# Fitting a nanobody to a bacterial archease

The nanobody covers a mixed surface on its target, a bacterial archease domain-containing protein. A helix presents acidic and nonpolar side chains, while neighbouring segments add a hydrophobic patch, exposed backbone and a lysine. The binder reaches this surface mainly through two of its variable loops, CDR1 and CDR3.

Target sequence: MTARPGAGHRSVAHTADLRIEAWAPTRQRCIAEAVHGMVDSFADAQLPSPDTTVECAVAGERDEDLLVGVLDEVIYRMETRGELPVATEVSPTAKGVRVRFRMVDSAAVVSTGSVPKAVSLHELRIAPHADGWSCSVTIDV

Starting nanobody: QLQLVESGGGLVQAGGSMRLSCAASRNIIFFDMGWHRQAPGKQRELVAKINDRGPIYADSVKGRFTISRDNTKNTVYLQMNSLKVEDTAVYYCAAQGLFSGKTYWGQGTQVTVSS

Folding the sequences together gives this model.
């Protein structure tokens, strides 16, 4: 059995930046795992709390553009709305992806690391392989 | 939308001390927080800024002022010691978004140093 890596993520130290590596059976789940890898790197968001559902569209021709666009949306909403995703669902569309976030107020979250400032384009990768998808992205902190 | 409320200003004699507070309406971990001031007839100037790497001070206040933050209270402080008449100004709390670079300003609190 060529077992798949199911879904997962981790953070890897990288100089003054944070590296997120994520993997999943599909591109859309891989993007979702990258979102949670970024959030988990600085926040413990497993509190039972009211959440809200937010949907947005991210357009792009390249898978890398979709990954960056989704991560940028999360960082944008953290700053402008003070909210963090605790669950992420990504669906393909004709022009890119649609993202559904379940968001909680960041006031209820314990900070455990450096806060993301930007997604770096250096060494950015998201690609399929025989057993699923994987990605690597550097986050300026 | 982020709101900032300053407090702690007032009248103080030269040589005295005063602490300013800035309460934020949302979690300040997403922002670089700072204090600026504007004296009568002058431009607004940076006094102190604090981020994850620590504080930065204007030369005119180094050694006399200390900025600190309490993320659990969403509050930033400016401890001002050895105050001079030249420190008289309206003091503004500022929050600069880490992602957008946009700056949010408080309403200001008056500090008056008398000789």
């Amino acid at each position: 059995m060529t077992a798949r890596p199911g879904a997962g993520h981790r953070s890897v130290a990288h100089t003054a930046d944070l590296r997120i590596e994520a993997w999943a059976p599909t591109r859309q789940r891989c993007i979702a795992e990258a979102v949670h890898g970024m959030v988990d790197s600085f926040a413990d968001a497993q509190l039972p709390s009211p959440d809200t559902t937010v949907e947005c569209a991210v357009a792009g021709e390249r898978d890398e553009d979709l990954l960056v666009g989704v991560l940028d949306e999360v960082i944008y909403r953290m700053e402008t709305r003070g909210e963090l995703p605790v669950a992420t669902e990504v669906s393909p569309t004709a022009k890119g992806v649609r993202v559904r976030f379940r968001m909680v107020d960041s006031a209820a979250v314990v900070s455990t690391g450096s806060v993301p400032k930007a997604v770096s384009l250096h060494e950015l990768r998201i690609a399929p392989h025989a057993d699923g998808w994987s990605c690597s992205v550097t986050i300026d902190v | 939308q982020l709101q900032l409320v300053e407090s702690g200003g007032g009248l103080v004699q030269a040589g005295g001390s005063m602490r300013l507070s800035c309460a934020a309406s949302r979690n300040i971990i997403f922002f670089d927080m700072g204090w600026h001031r504007q004296a009568p007839g002058k431009q607004r100037e940076l006094v102190a800024k604090i981020n994850d790497r620590g504080p930065i001070y204007a030369d005119s206040v180094k050694g006399r002022f200390t900025i600190s933050r309490d993320n659990t209270k969403n509050t930033v402080y400016l401890q001002m010691n050895s105050l001079k008449v030249e420190d008289t100004a309206v003091y503004y709390c500022a929050a600069q978004g880490l992602f957008s670079g946009k700056t949010y300003w408080g309403q200001g609190t008056q500090v008056t140093v008398s000789s």

The structures and binding outcomes described here are all predictions, with no affinity measurements behind them. Residues are numbered sequentially along each chain, without an antibody numbering scheme. Each variant is made from, and compared with, the best design so far, called the template.

## 1. S100Y

With S100Y in CDR3, predicted binding is weaker. The serine hydrogen-bonds to target E79 through both its backbone and its side chain, whereas the variant has no reliable pose. Tyrosine keeps a hydroxyl but probably holds it too far out to serve the same carboxylate.

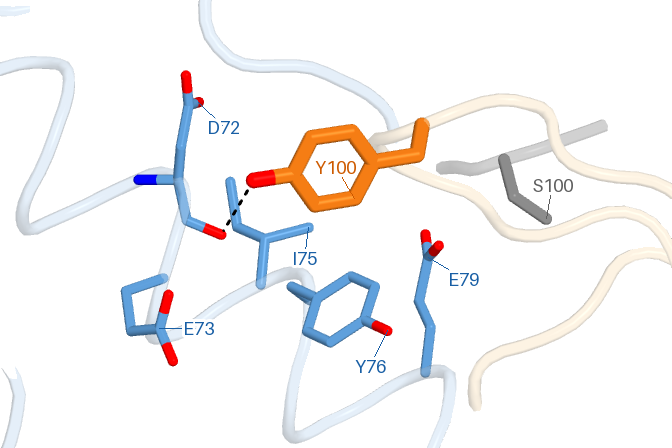
S100Y beside target Y76 and E79, with the old side chain gray, the new one orange and target residues blue. In every panel, a dashed line is a polar contact in that particular model; the discussion ignores those that don't recur across predictions.

## 2. F30Y and G101T

The variant combining F30Y in CDR1 with G101T in CDR3 ranks lower. Binder F30 rests against target F42, M78, S106 and V115, while binder G101 makes no lasting contact. The new complex is uncertain. A hydroxyl may suit that largely nonpolar patch poorly, or threonine may restrict the loop.

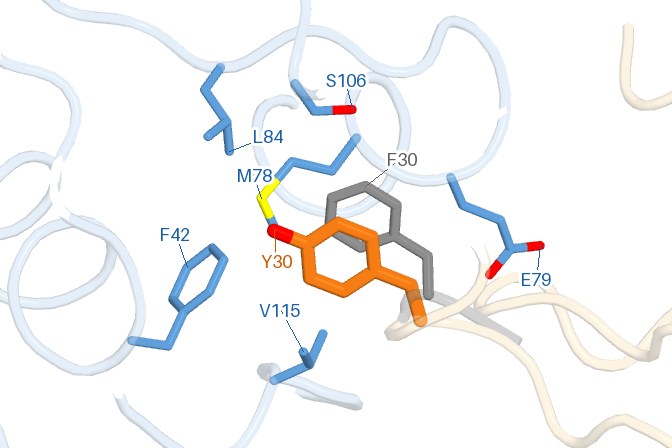
F30Y overlaid on the template pose, near target F42, M78 and V115.

## 3. R26P

R26P in CDR1 leaves predicted binding essentially unchanged, and the template stays. Arginine only brushes target residues E79 to G82, and proline only brushes target G82, D105 and A107. Trading one marginal set of contacts for another apparently costs little.

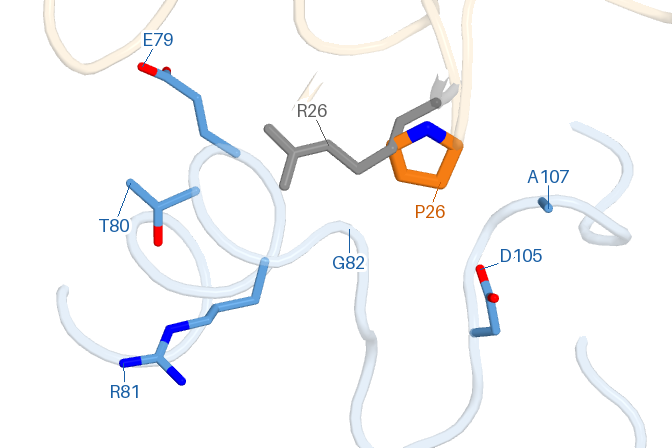
R26P with target E79 to G82, D105 and A107.

## 4. I29L, F30Y and F99A

Together, I29L, F30Y and F99A are expected to hurt binding. In the template, I29 meets target V115, next to binder F30, and the F99 ring lies on target helix residues D72, I75 and Y76. Alanine removes that ring, a plausible cost, but the variant cannot be placed confidently and the three effects are inseparable.

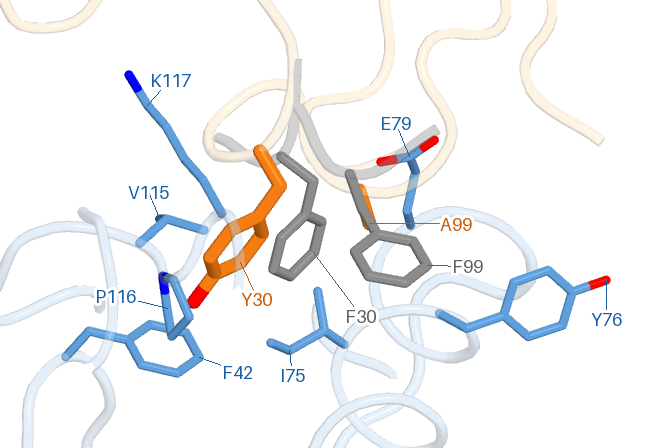
F30Y and F99A superimposed on the template pose, with target F42, I75, Y76 and V115.

## 5. F31R and G101N

The F31R and G101N variant underperforms in silico. Binder F31 lies against target E79, and binder G101 has no regular partner. Although arginine could in principle pair with glutamate, no dependable pose emerges to support this, and either substitution could be responsible.

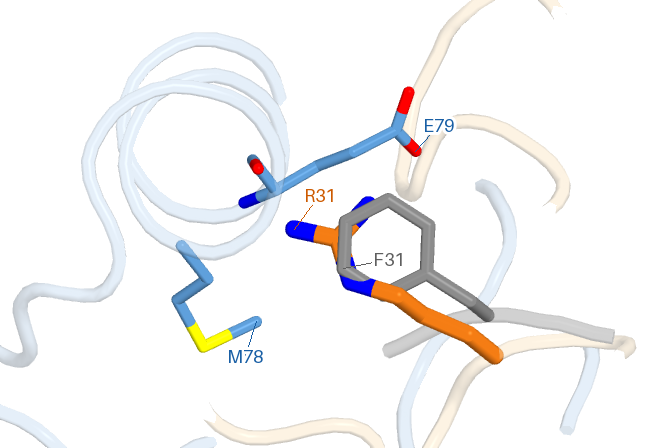
F31R laid onto the template pose, beside target M78 and E79.

## 6. D52V

Predicted binding is reduced by D52V in CDR2. The aspartate merely grazes target S114 and V115, and the valine's contacts are uncertain. Such light contact does not explain the loss, which might instead involve charge or loop conformation.

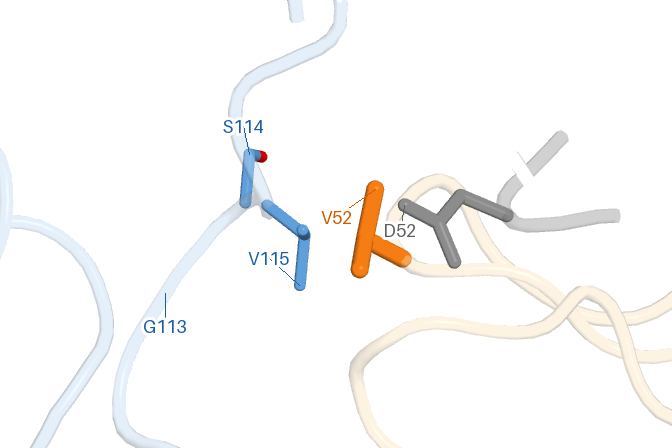
D52V near target G113, S114 and V115.

## 7. F30I and L98R

Pairing F30I with L98R gives weaker predicted binding. In the template, L98 of CDR3 leans on target V115 and K117, and its backbone bonds to target E79. The variant's placement is unresolved. Arginine could be repelled by the lysine, and isoleucine may cover the hydrophobic patch less fully than phenylalanine.

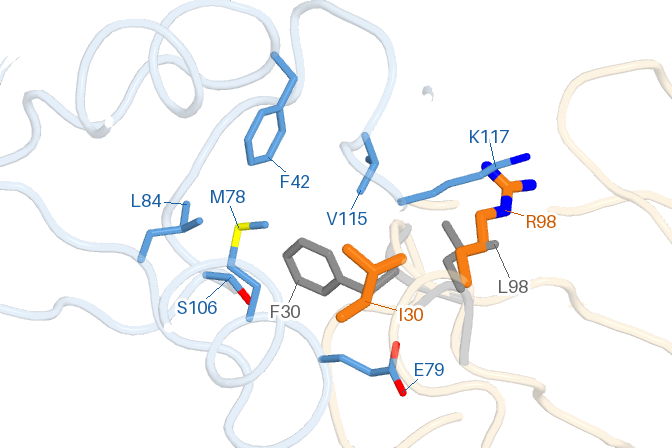
F30I and L98R overlaid on the template pose, with target F42, M78, V115 and K117.

## 8. F30M, D52S and G97S

This variant, carrying F30M, D52S and G97S, ranks below the template. Of the binder residues replaced, only F30 is well packed; D52 and G97 skim the surface, the latter at target E79. Exchanging a rigid ring for flexible methionine may matter, but without a trustworthy pose or separate substitutions the cause stays open.

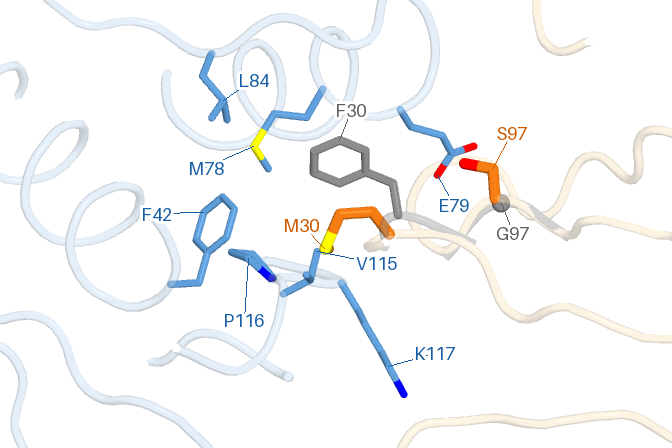
F30M and G97S placed on the template pose, near target F42, M78, E79 and V115.

## 9. I29Y

On its own, I29Y in CDR1 is expected to hurt. Isoleucine makes a compact nonpolar contact with target V115, whereas the tyrosine variant settles into no convincing pose. The longer, more polar side chain may fit this spot poorly.

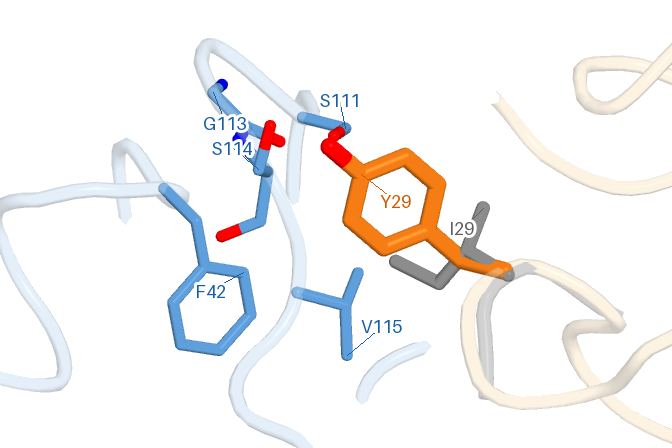
I29Y superimposed on the template pose, beside target F42, S114 and V115.

## 10. F30Y, D52K and F99P

Predicted binding falls with F30Y, D52K and F99P. Proline removes both the ring that covers the target helix and the backbone NH available to target E79. Tyrosine adds polarity at the hydrophobic patch, and lysine reverses a charge near target S114 and V115. Any of these could contribute, and the new contacts cannot be assigned.

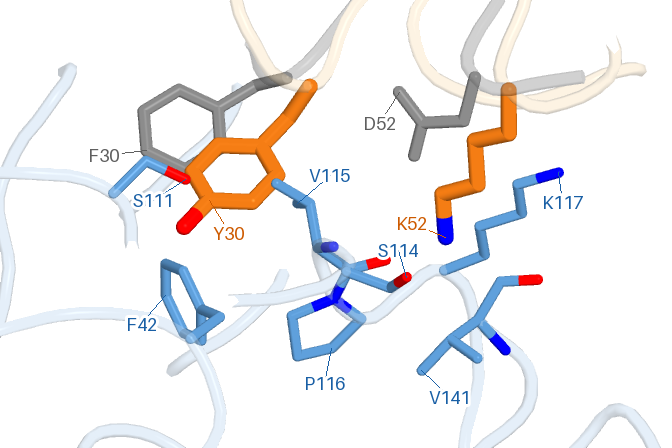
F30Y and D52K laid onto the template pose, with target F42, S114, V115 and K117.

## 11. R26N

With R26N in CDR1, predicted binding is stronger, and this variant becomes the template. Where arginine made only glancing contacts, asparagine hydrogen-bonds to the backbone of target E79. The adjacent binder residue, N27, also gains packing against target A107. Backbone groups near the end of a helix often lack partners, so a well-placed amide plausibly accounts for the gain.

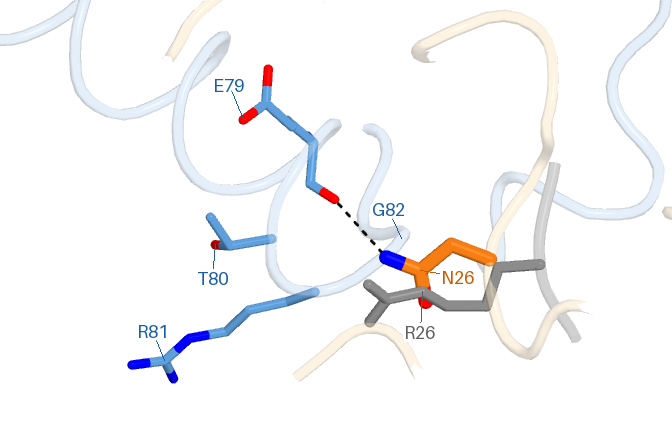
R26N beside target E79, T80, R81 and G82.

## 12. N26H and L98Y

The variant with N26H and L98Y outperforms the template in silico, and both substitutions are carried forward. Histidine trades the asparagine's hydrogen bond for packing on target R81 and G82. Tyrosine keeps the leucine's backbone bond to target E79 and its contact with target K117.

Elsewhere, binder D52 gains a salt bridge to target K117, while binder F30 loses contact with target S106. An aromatic face and a carboxylate both suit lysine, which may explain the gain, though neither substitution can be credited alone.

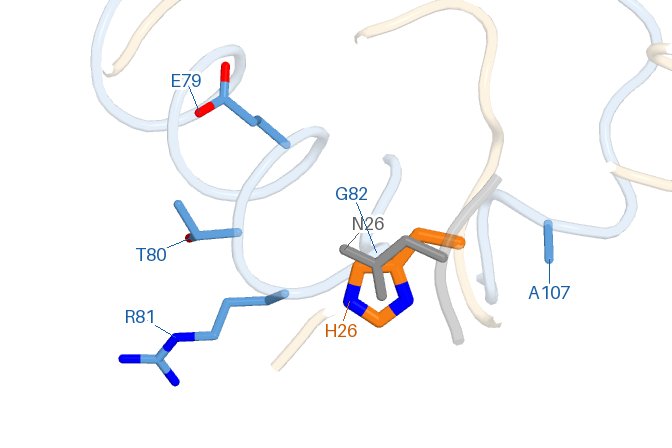
N26H with target E79 to G82 and A107.

## 13. F31L

F31L in CDR1 ranks lower and is not retained. Leucine sits against target E79, as phenylalanine did. Binder F30 and S100 gain packing on target E79 and Y76, respectively, and binder R53 leaves the like-charged target K117 and bonds to the backbone of target V141. However, binder N27 and N74 lose hydrogen bonds to the target backbone at V109 and A107. These mixed changes offer no clear explanation.

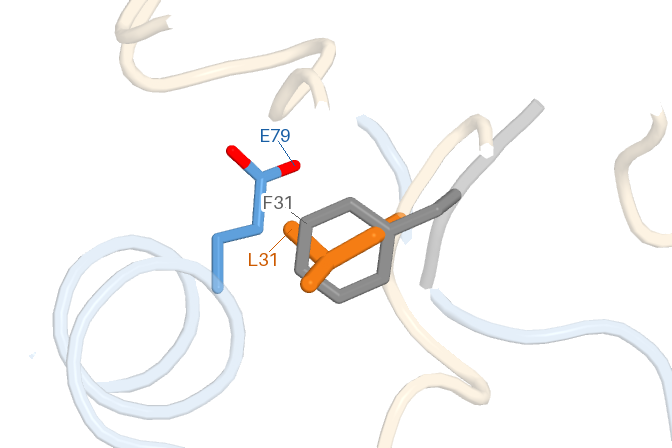
F31L next to target E79.

## 14. F30S, R53N and F99H

Predicted binding is far weaker with F30S, R53N and F99H. In the template, F30 covers target F42, M78 and V115, and binder F99 covers the helix. Binder R53 bonds to the backbone of target H14 but lies near the positive target K117. No credible pose remains. Making both phenylalanine sites more polar probably sacrifices hydrophobic packing, although R53N may contribute.

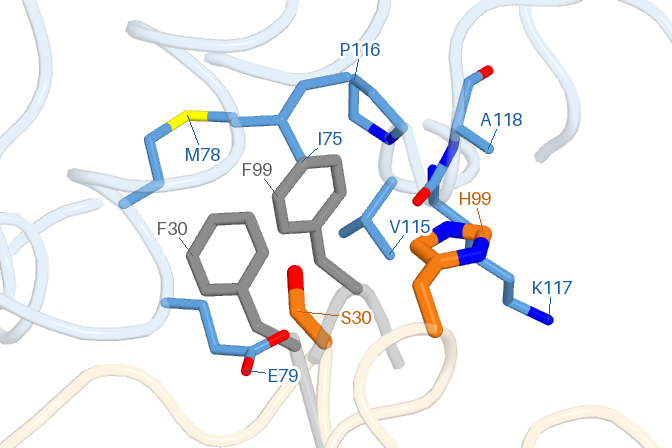
F99H and F30S overlaid on the template pose, with target I75, M78, E79 and V115.

## 15. H26R, F31L and K102V

Combining H26R, F31L and K102V improves predicted binding, so the template takes all three. Arginine keeps the histidine's contact with target R81 and hydrogen-bonds to the backbone of target E79 and T80. Binder L31 still meets target E79, and V102 in CDR3 grazes target T80, where the lysine had no stable contact.

Binder N27 exchanges hydrogen bonds to the backbone of target S106 and V109 for bonds to target G82 and D105, and binder I29 leaves target V115. Arginine at position 26 hardly engaged the target in the starting design, and F31L alone ranked lower, so the value of these residues appears to depend on their surroundings.

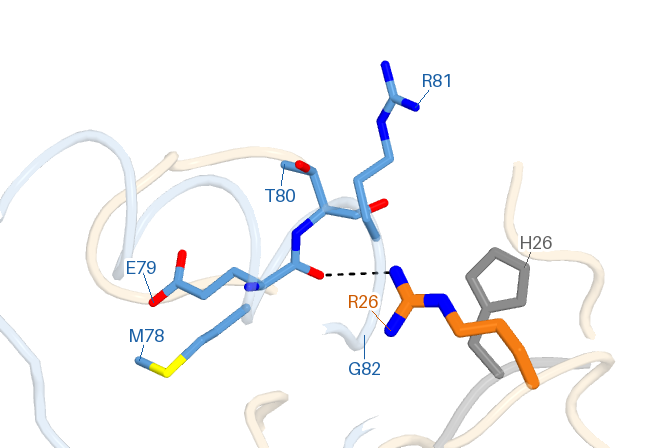
H26R near target E79, T80 and R81, with the old binder laid onto the new pose.

## 16. R26I and F30S

The R26I and F30S variant ranks far below the template. Isoleucine cannot reproduce the arginine's side-chain hydrogen bonds to target E79 and T80, and serine is probably too small to span target F42, M78, E79, S106 and V115. The binder's position becomes uncertain, and either loss could dominate.

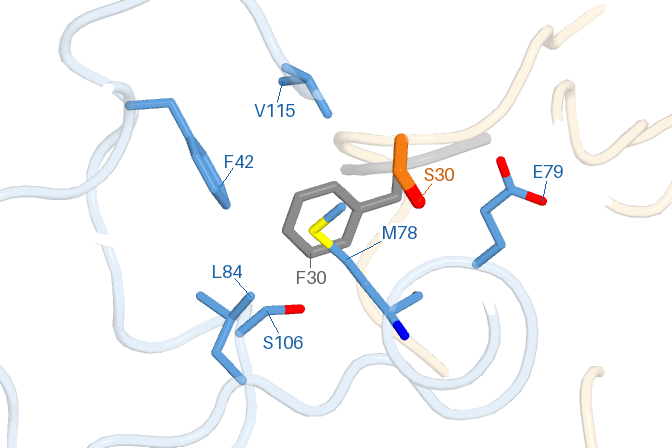
F30S among target F42, M78, E79, S106 and V115.

## The resulting design

Variant 15 is the best overall, with far stronger predicted binding than the start. It differs by F31L, L98Y and K102V, position 26 having returned to arginine.

Final nanobody: QLQLVESGGGLVQAGGSMRLSCAASRNIIFLDMGWHRQAPGKQRELVAKINDRGPIYADSVKGRFTISRDNTKNTVYLQMNSLKVEDTAVYYCAAQGYFSGVTYWGQGTQVTVSS

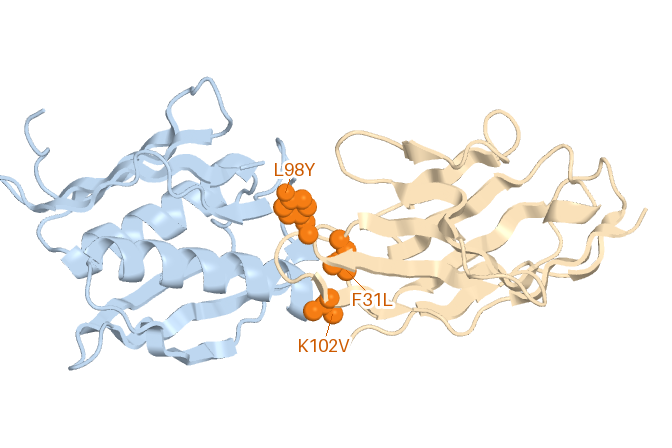
The whole final complex, with the target pale blue, the binder pale orange and side chains that differ from the start as orange spheres.

## What this target wants from a binder

The predictions favor a binder that surrounds target E79. The backbones of binder Y98, F99 and S100 hydrogen-bond to it, as does the small hydroxyl side chain of S100, while binder L31 packs alongside. Two binder phenylalanines supply nonpolar cover: F30 on target F42, M78 and V115, and F99 on target I75 and Y76. Every variant replacing either ranks lower, although neither is changed alone.

Around this core, the models favor hydrogen-bonding side chains at binder positions 26 and 27, directed at the end of the target helix and at target D105 and S106. Target K117 is met by an aromatic ring at binder position 98 and by salt bridges from binder D32 and D52.

The predictions argue against tyrosine at binder positions 29 and 100, valine at 52, and small or polar replacements at 30 and 99. Choices at binder positions 26 and 31 are best judged together with their neighbours.